The target is 8-oxo-dGTP diphosphatase from Pseudomonadota, a bacterial enzyme that breaks down an oxidized nucleotide before it can enter DNA. The site is a patch made mostly of strands and loops, with a mix of aromatic, aliphatic and charged side chains.

Target sequence: MSDVSPAPALVSAPASAPVSAPASAPAPAAPWPEDRIPVDVAVGVLVRRTPDGQEGEFLLTSRPEGKVYAGYWEYPGGKLEQGETVEQALRRELQEELGITIGPAHPWKVEMMDYPHARVRLHFCKVFDWEGEFEMREQQAMAWQTLPVQVQPVLPGTIPVLRWFAEERGHTGPTHVG

The starting design, a 75-residue minibinder: NEEPKDKKEVIEKLKEKLREMGDEELVKQIDELYDFDLSTLRALARRVNNMPAPTLRNFLMHFLEVSDRLDPPPQ

Backbone model:
Amino acid sequence: MSDVSPAPALVSAPASAPVSAPASAPAPAAPWPEDRIPVDVAVGVLVRRTPDGQEGEFLLTSRPEGKVYAGYWEYPGGKLEQGETVEQALRRELQEELGITIGPAHPWKVEMMDYPHARVRLHFCKVFDWEGEFEMREQQAMAWQTLPVQVQPVLPGTIPVLRWFAEERGHTGPTHVG
Amino acid sequence: NEEPKDKKEVIEKLKEKLREMGDEELVKQIDELYDFDLSTLRALARRVNNMPAPTLRNFLMHFLEVSDRLDPPPQ
Repeated sequence: MSDVSPAPALVSAPASAPVSAPASAPAPAAPWPEDRIPVDVAVGVLVRRTPDGQEGEFLLTSRPEGKVYAGYWEYPGGKLEQGETVEQALRRELQEELGITIGPAHPWKVEMMDYPHARVRLHFCKVFDWEGEFEMREQQAMAWQTLPVQVQPVLPGTIPVLRWFAEERGHTGPTHVG
Repeated sequence: NEEPKDKKEVIEKLKEKLREMGDEELVKQIDELYDFDLSTLRALARRVNNMPAPTLRNFLMHFLEVSDRLDPPPQ
């Protein structure tokens, strides 16, 4: 599929470029939420396969002492840095937090959030392959889970992800305890 | 002139709405809003002004989580 008419536009139609922004662009506060440049956040959903090749357990980590929601269980991730793609950010964040080097990040869901102080774009990616041994560098815990999730409490933003898994897997009971 | 004058006014009003739902765990988490400046809290109050309590609860839960993800982690 060809992408486009270059003649009238200078360079205006990137087809599937990584997320990036000019380093020195002004950052005006737009009066409308839709006008703001979103802050991009990558969220890593690590998934093991079952012996028969189906998707199985996913990884949750607890938040360490001293953080908002300390002790709550979440999917790991973080904000994109200048010039990073989502995959680059996930690779960096998961190395920093978990000590592993991930393989491909597979886009799964994107959610937009509008808050008074920021517009946020959350990129949920499944990760099926990684190298290295897990190392909890911030003294968090880790747990492999399936539905219903048994670790508690779960972070509020974790719940939508559990519902997406429930839809994919035909799960009809509670997604989590407590 | 009727806008909230300080953080406590905003935060206690939000807590009152949430207590009627009986979710004492979320009411405790609302104290994390003290970490935001007053201008942000005023904008938050305006955004949620007419939300029903279940919608307000969901919005505040995600607001706090997402805001924390925007902070860089310490090295």

All structures here are computed, and each change in binding reflects a model's judgment of the interface, not a measurement.

The first trial changes the binder's L to I at position 64 and E to D at 65, and the variant is predicted to bind about as before. Both sit in helix 4. I64 keeps target Y69 and adds V68. D65 trades target L155 and G157 for Y69 and a salt bridge to R63, but lies near negatively charged E74. The pose shifts, and gains may offset losses. The starting design remains the current lead.

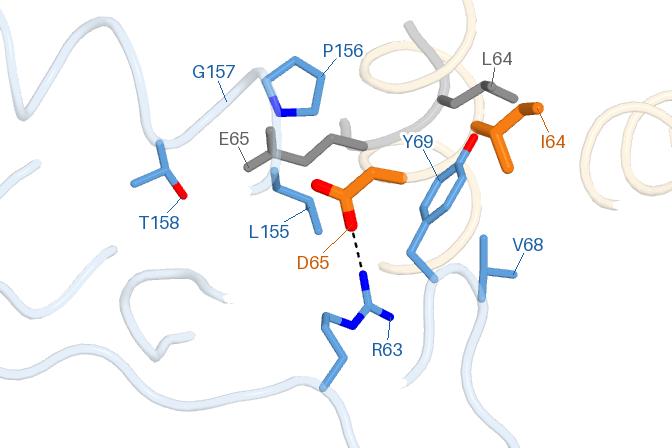
E65D and L64I near target R63, V68 and Y69, with old side chains gray, new ones orange and target residues blue. These views use one predicted model apiece and draw its polar contacts as dashes; only those that persist from model to model count as bonds in the text.

The thing to know about R to S at position 47, with V to L at 66, is that it weakens the predicted interaction. R47, in helix 3, hydrogen-bonds to the backbone of target D114, while V66 rests against target Y115 and V120. The variant cannot be placed reliably, so the cause stays open.

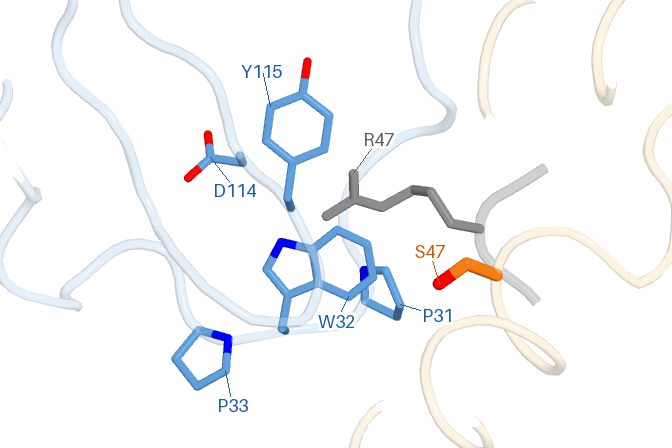
R47S beside target W32, D114 and Y115.

Bottom line on E to A at position 25, F to T at 63 and L to F at 70: poorer predicted binding. There is no trustworthy pose to inspect. Threonine may be too small to replace F63 against target Y115, P116 and H117, or phenylalanine may fit badly where L70 meets target V39 and V120.

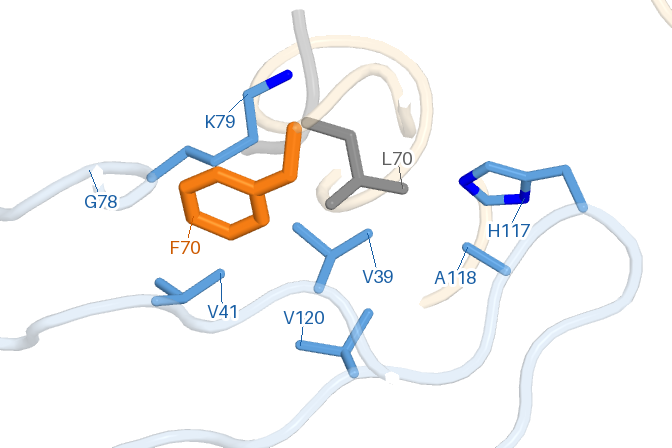
L70F among target V39, K79 and V120.

The variant with E to V at position 25, M to V at 61 and H to Y at 62 loses predicted affinity. M61 and H62 both lean on target P156 in the current lead. Reshaping them together could disturb that fit, though the new pose is uncertain.

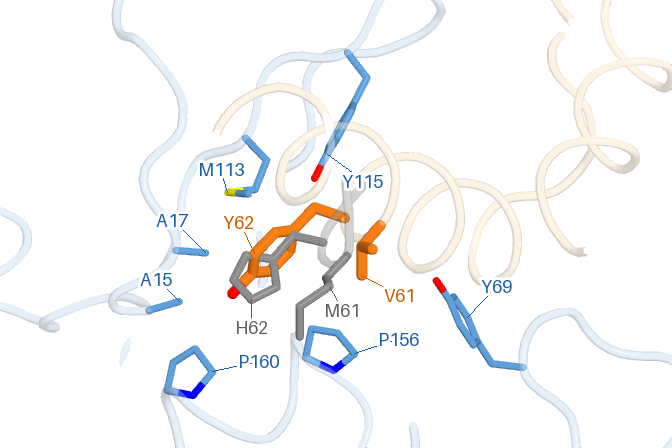
H62Y and M61V near target M113, Y115 and P156.

If the binder takes E to V at position 25, Q to N at 29 and F to Y at 36, it is expected to bind about as strongly. V25 settles against target Y72, N29 hydrogen-bonds to the backbone of target Y69, and Y36 keeps target H117. The added contacts bring no clear benefit, and the starting design stays.

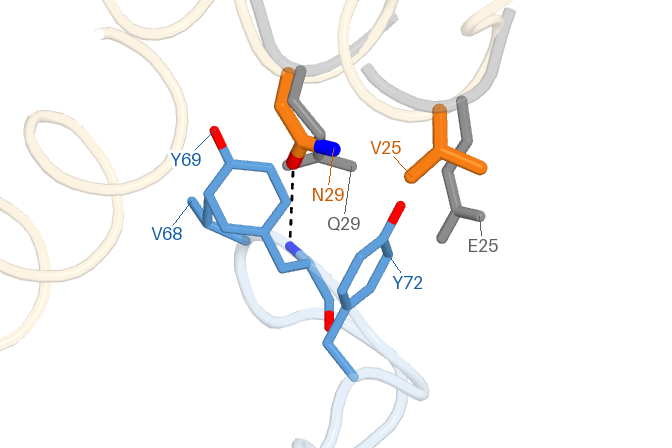
Q29N and E25V by target V68, Y69 and Y72, with the old binder laid onto the new pose.

With F to Y at position 59, L to M at 64 and E to K at 65, the binder is predicted to bind less readily. The original residues touch target Y115, Y69 and L155 respectively. Lysine at 65 might be repelled by nearby target R63, but without a dependable pose that is a guess.

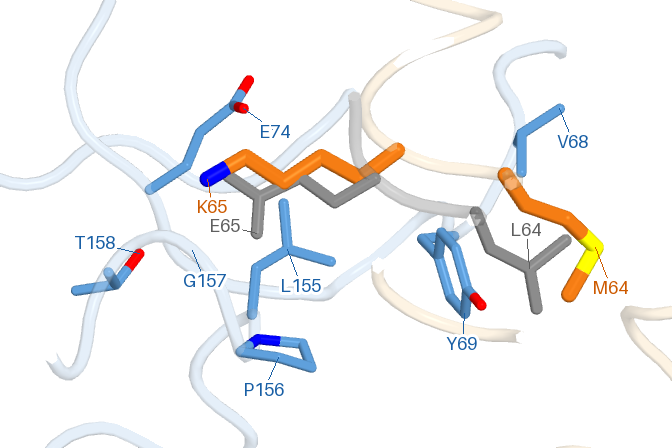
E65K and L64M near target Y69, E74 and L155.

The thing to know about L to H at position 26, with I to M at 30, is that it greatly strengthens the predicted interaction. In helix 2, H26 now lies against target Y69, which leucine only grazes, and M30 brushes it too. Elsewhere, binder M61 reaches target Y72, H62 meets target M113, and D68 gains a salt bridge to target K67. A better fit around the tyrosine ring may help seat helix 4. Both mutations enter the current lead.

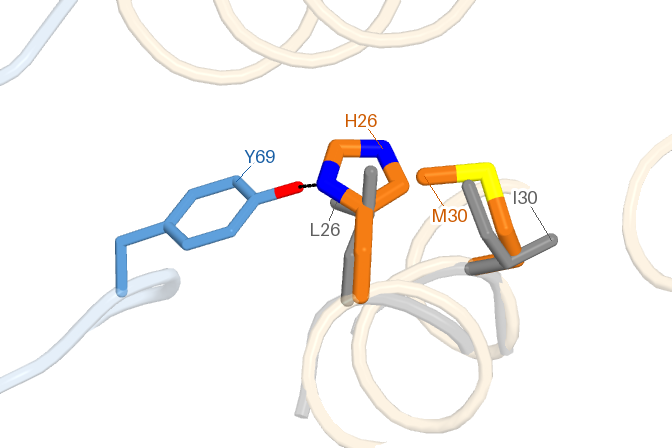
L26H and I30M beside target Y69, with the old binder laid onto the new pose.

Bottom line on E to R at position 32, R to A at 47 and L to F at 70: far poorer predicted binding. R32 still touches target V68, and A47 meets target P31 and W32. In the loop after helix 4, F70 touches more residues than leucine but loses the backbone hydrogen bond to target K79. Binder D68 also loses its bridge to target K67. Those polar losses may outweigh the extra packing.

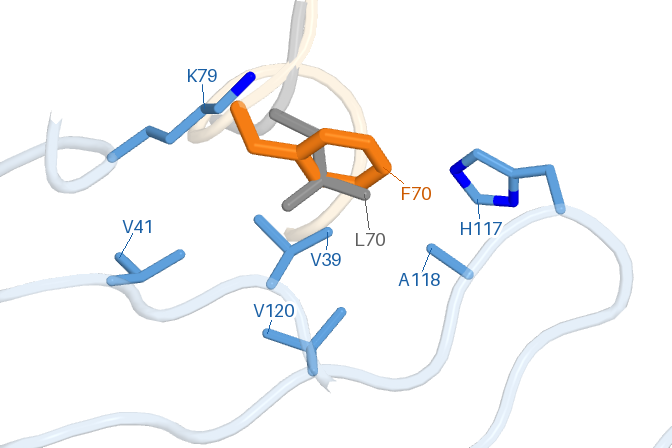
L70F among target V39, K79, H117 and V120.

The variant with T to V at position 40 and F to H at 59 gains predicted affinity and becomes the current lead. Valine replaces threonine's hydroxyl with a methyl, which may suit the rings of target P116 and H117; it touches both, where threonine meets only P116. Binder R47 regains its hydrogen bond to target D114. H59 gives up target Y115, so that contact appears dispensable.

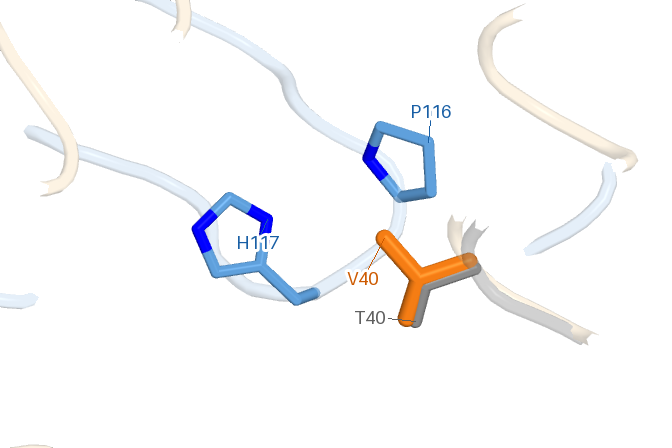
T40V beside target P116 and H117.

If the binder takes Q to E at position 29, H to N at 62 and E to V at 65, it is expected to bind more strongly. E29 keeps its hydrogen bond to the backbone of target Y69 and adds V68. N62 leaves target M113 and P156 and takes over E65's bond to the backbone of target G157. V65 nestles against target R63, Y69 and L155, probably relieving repulsion from E74. As the pose shifts, binder H26 gains a hydrogen bond to target Y69. All three mutations carry forward.

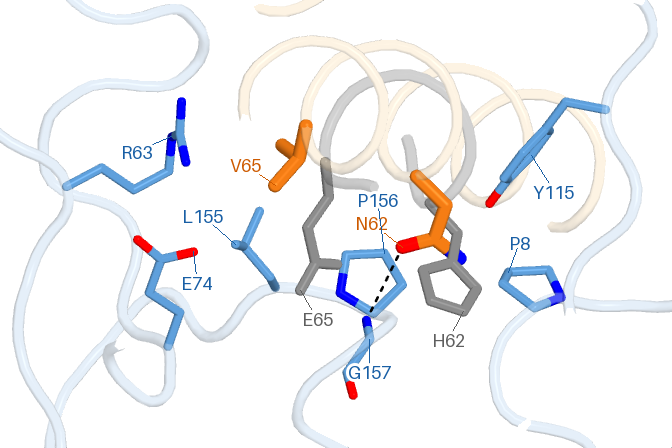
E65V and H62N near target R63, E74, L155 and G157.

With N to Q at position 49 and S to G at 67, the binder is predicted to bind far less readily. Position 49 stays clear of the target either way. Glycine is the likelier cause, since it removes serine's hydrogen bond to target H117 and tends to loosen helices. Binder V66 and L70 both slip off target V120.

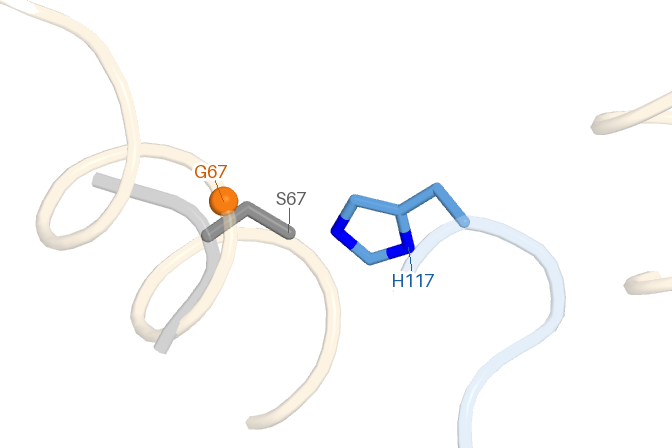
S67G beside target H117.

The thing to know about L to V at position 18, V to I at 66 and R to K at 69 is that they leave the predicted interaction about the same. Position 18 is off the interface, and I66 keeps target Y115 and V120. K69 preserves the salt bridge to target E74, which may be enough, although it loses the bond to target Y75's backbone and approaches positively charged R63. The current lead stays.

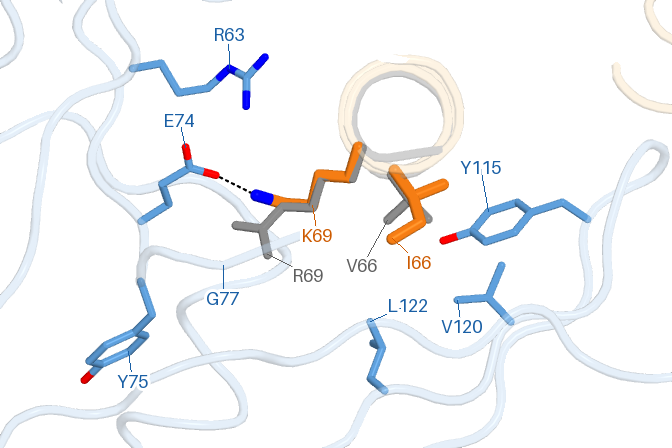
R69K and V66I near target R63, E74, Y75, Y115 and V120.

Bottom line on V to I at position 66 with P to E at 72: predicted binding is essentially unaffected, and neither is kept. Isoleucine again preserves valine's contacts. In the binder's tail, E72 forms a salt bridge to target K67 but sits near target E93 and E97, so attraction and repulsion may cancel.

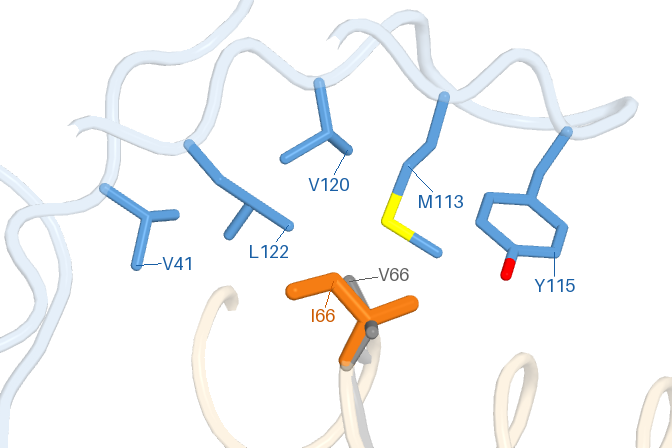
V66I among target V41, Y115 and V120.

The variant with E to K at position 25 and M to V at 61 roughly keeps its predicted affinity. Both positions draw back from target Y72, while V61 holds on to target Y69 and P156. Packing against Y72 therefore looks optional. The current lead is unchanged.

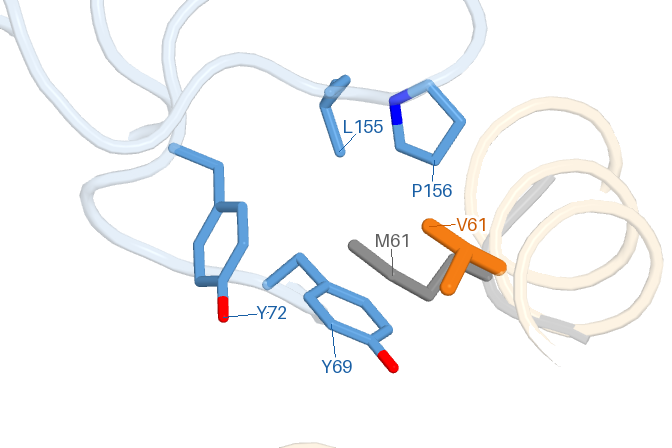
M61V near target Y69, Y72 and P156.

If the binder takes E to D at position 29 and H to Y at 59, it is expected to bind less strongly. The shorter D29 loses target V68 and the hydrogen bond to Y69's backbone, and binder H26 switches its hydrogen bond from target Y69 to Y72. Y59 restores contact with target Y115, apparently without making up for the looser grip.

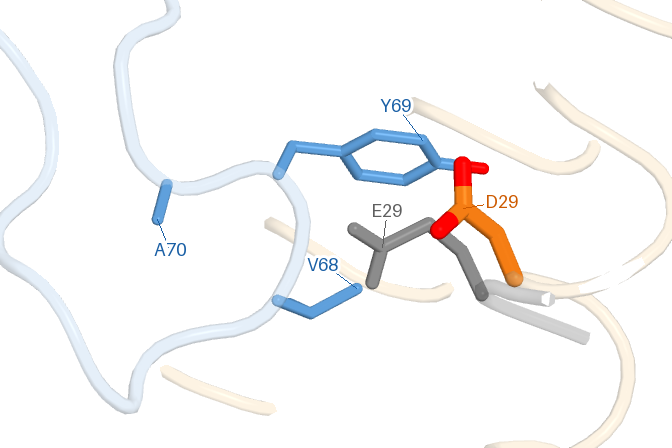
E29D beside target V68, Y69 and A70.

With R to Q at position 47 and M to Y at 51, the binder is predicted to bind less readily. Q47 keeps target W32 and adds a hydrogen bond to the backbone of target D114, while loop position 51 stays out of contact. The pose shifts, separating binder V65 from target Y69 and binder D68 from target V68. The mutated residues' own contacts do not explain the decline.

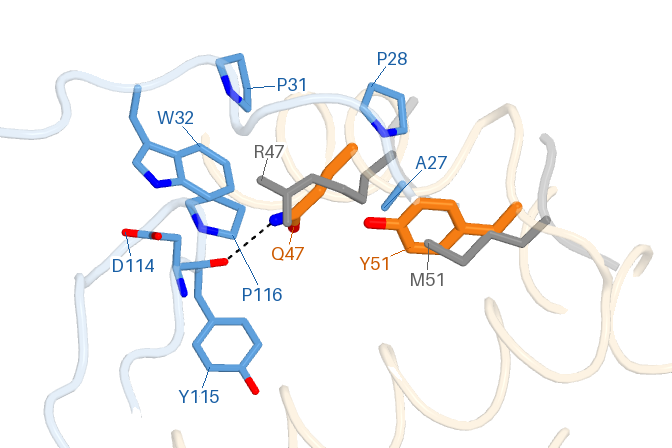
R47Q and M51Y with target P31, W32 and D114.

The best design overall comes from trial 10 and is predicted to bind far better than the start, with a confidently modelled interface. It carries H26, E29, M30, V40, H59, N62 and V65.

Final sequence: NEEPKDKKEVIEKLKEKLREMGDEEHVKEMDELYDFDLSVLRALARRVNNMPAPTLRNHLMNFLVVSDRLDPPPQ

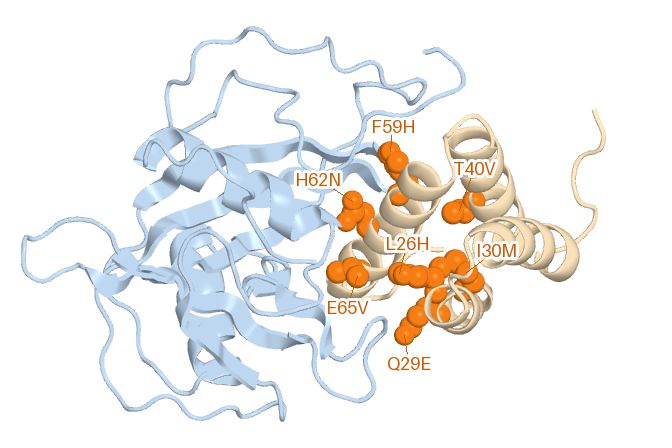
The whole final complex, with the target pale blue, the binder pale orange and side chains that differ from the start as orange spheres.

The predictions favor a binder that rests mainly on helix 4 and the loop after it. That means nonpolar side chains at 61 and 65 against target Y69, L155 and P156, an aromatic ring at 63 against target Y115 and H117, valine or isoleucine at 66, and leucine at 70 by target V39 and V120. Among polar residues, they favor asparagine at 62 for target G157, serine at 67 for target H117, an acid at 68 for target R63 and K67, and a positive charge at 69 for target E74.

The favored support comes from helix 2, where H26 and E29 hydrogen-bond to target Y69 with M30 alongside, and from V40 in helix 3 against target H117. The predictions argue against glycine at 67, phenylalanine at 70, aspartate at 29, a charge at 65 and replacing arginine at 47. Every trial combines mutations, so each of these preferences is an inference.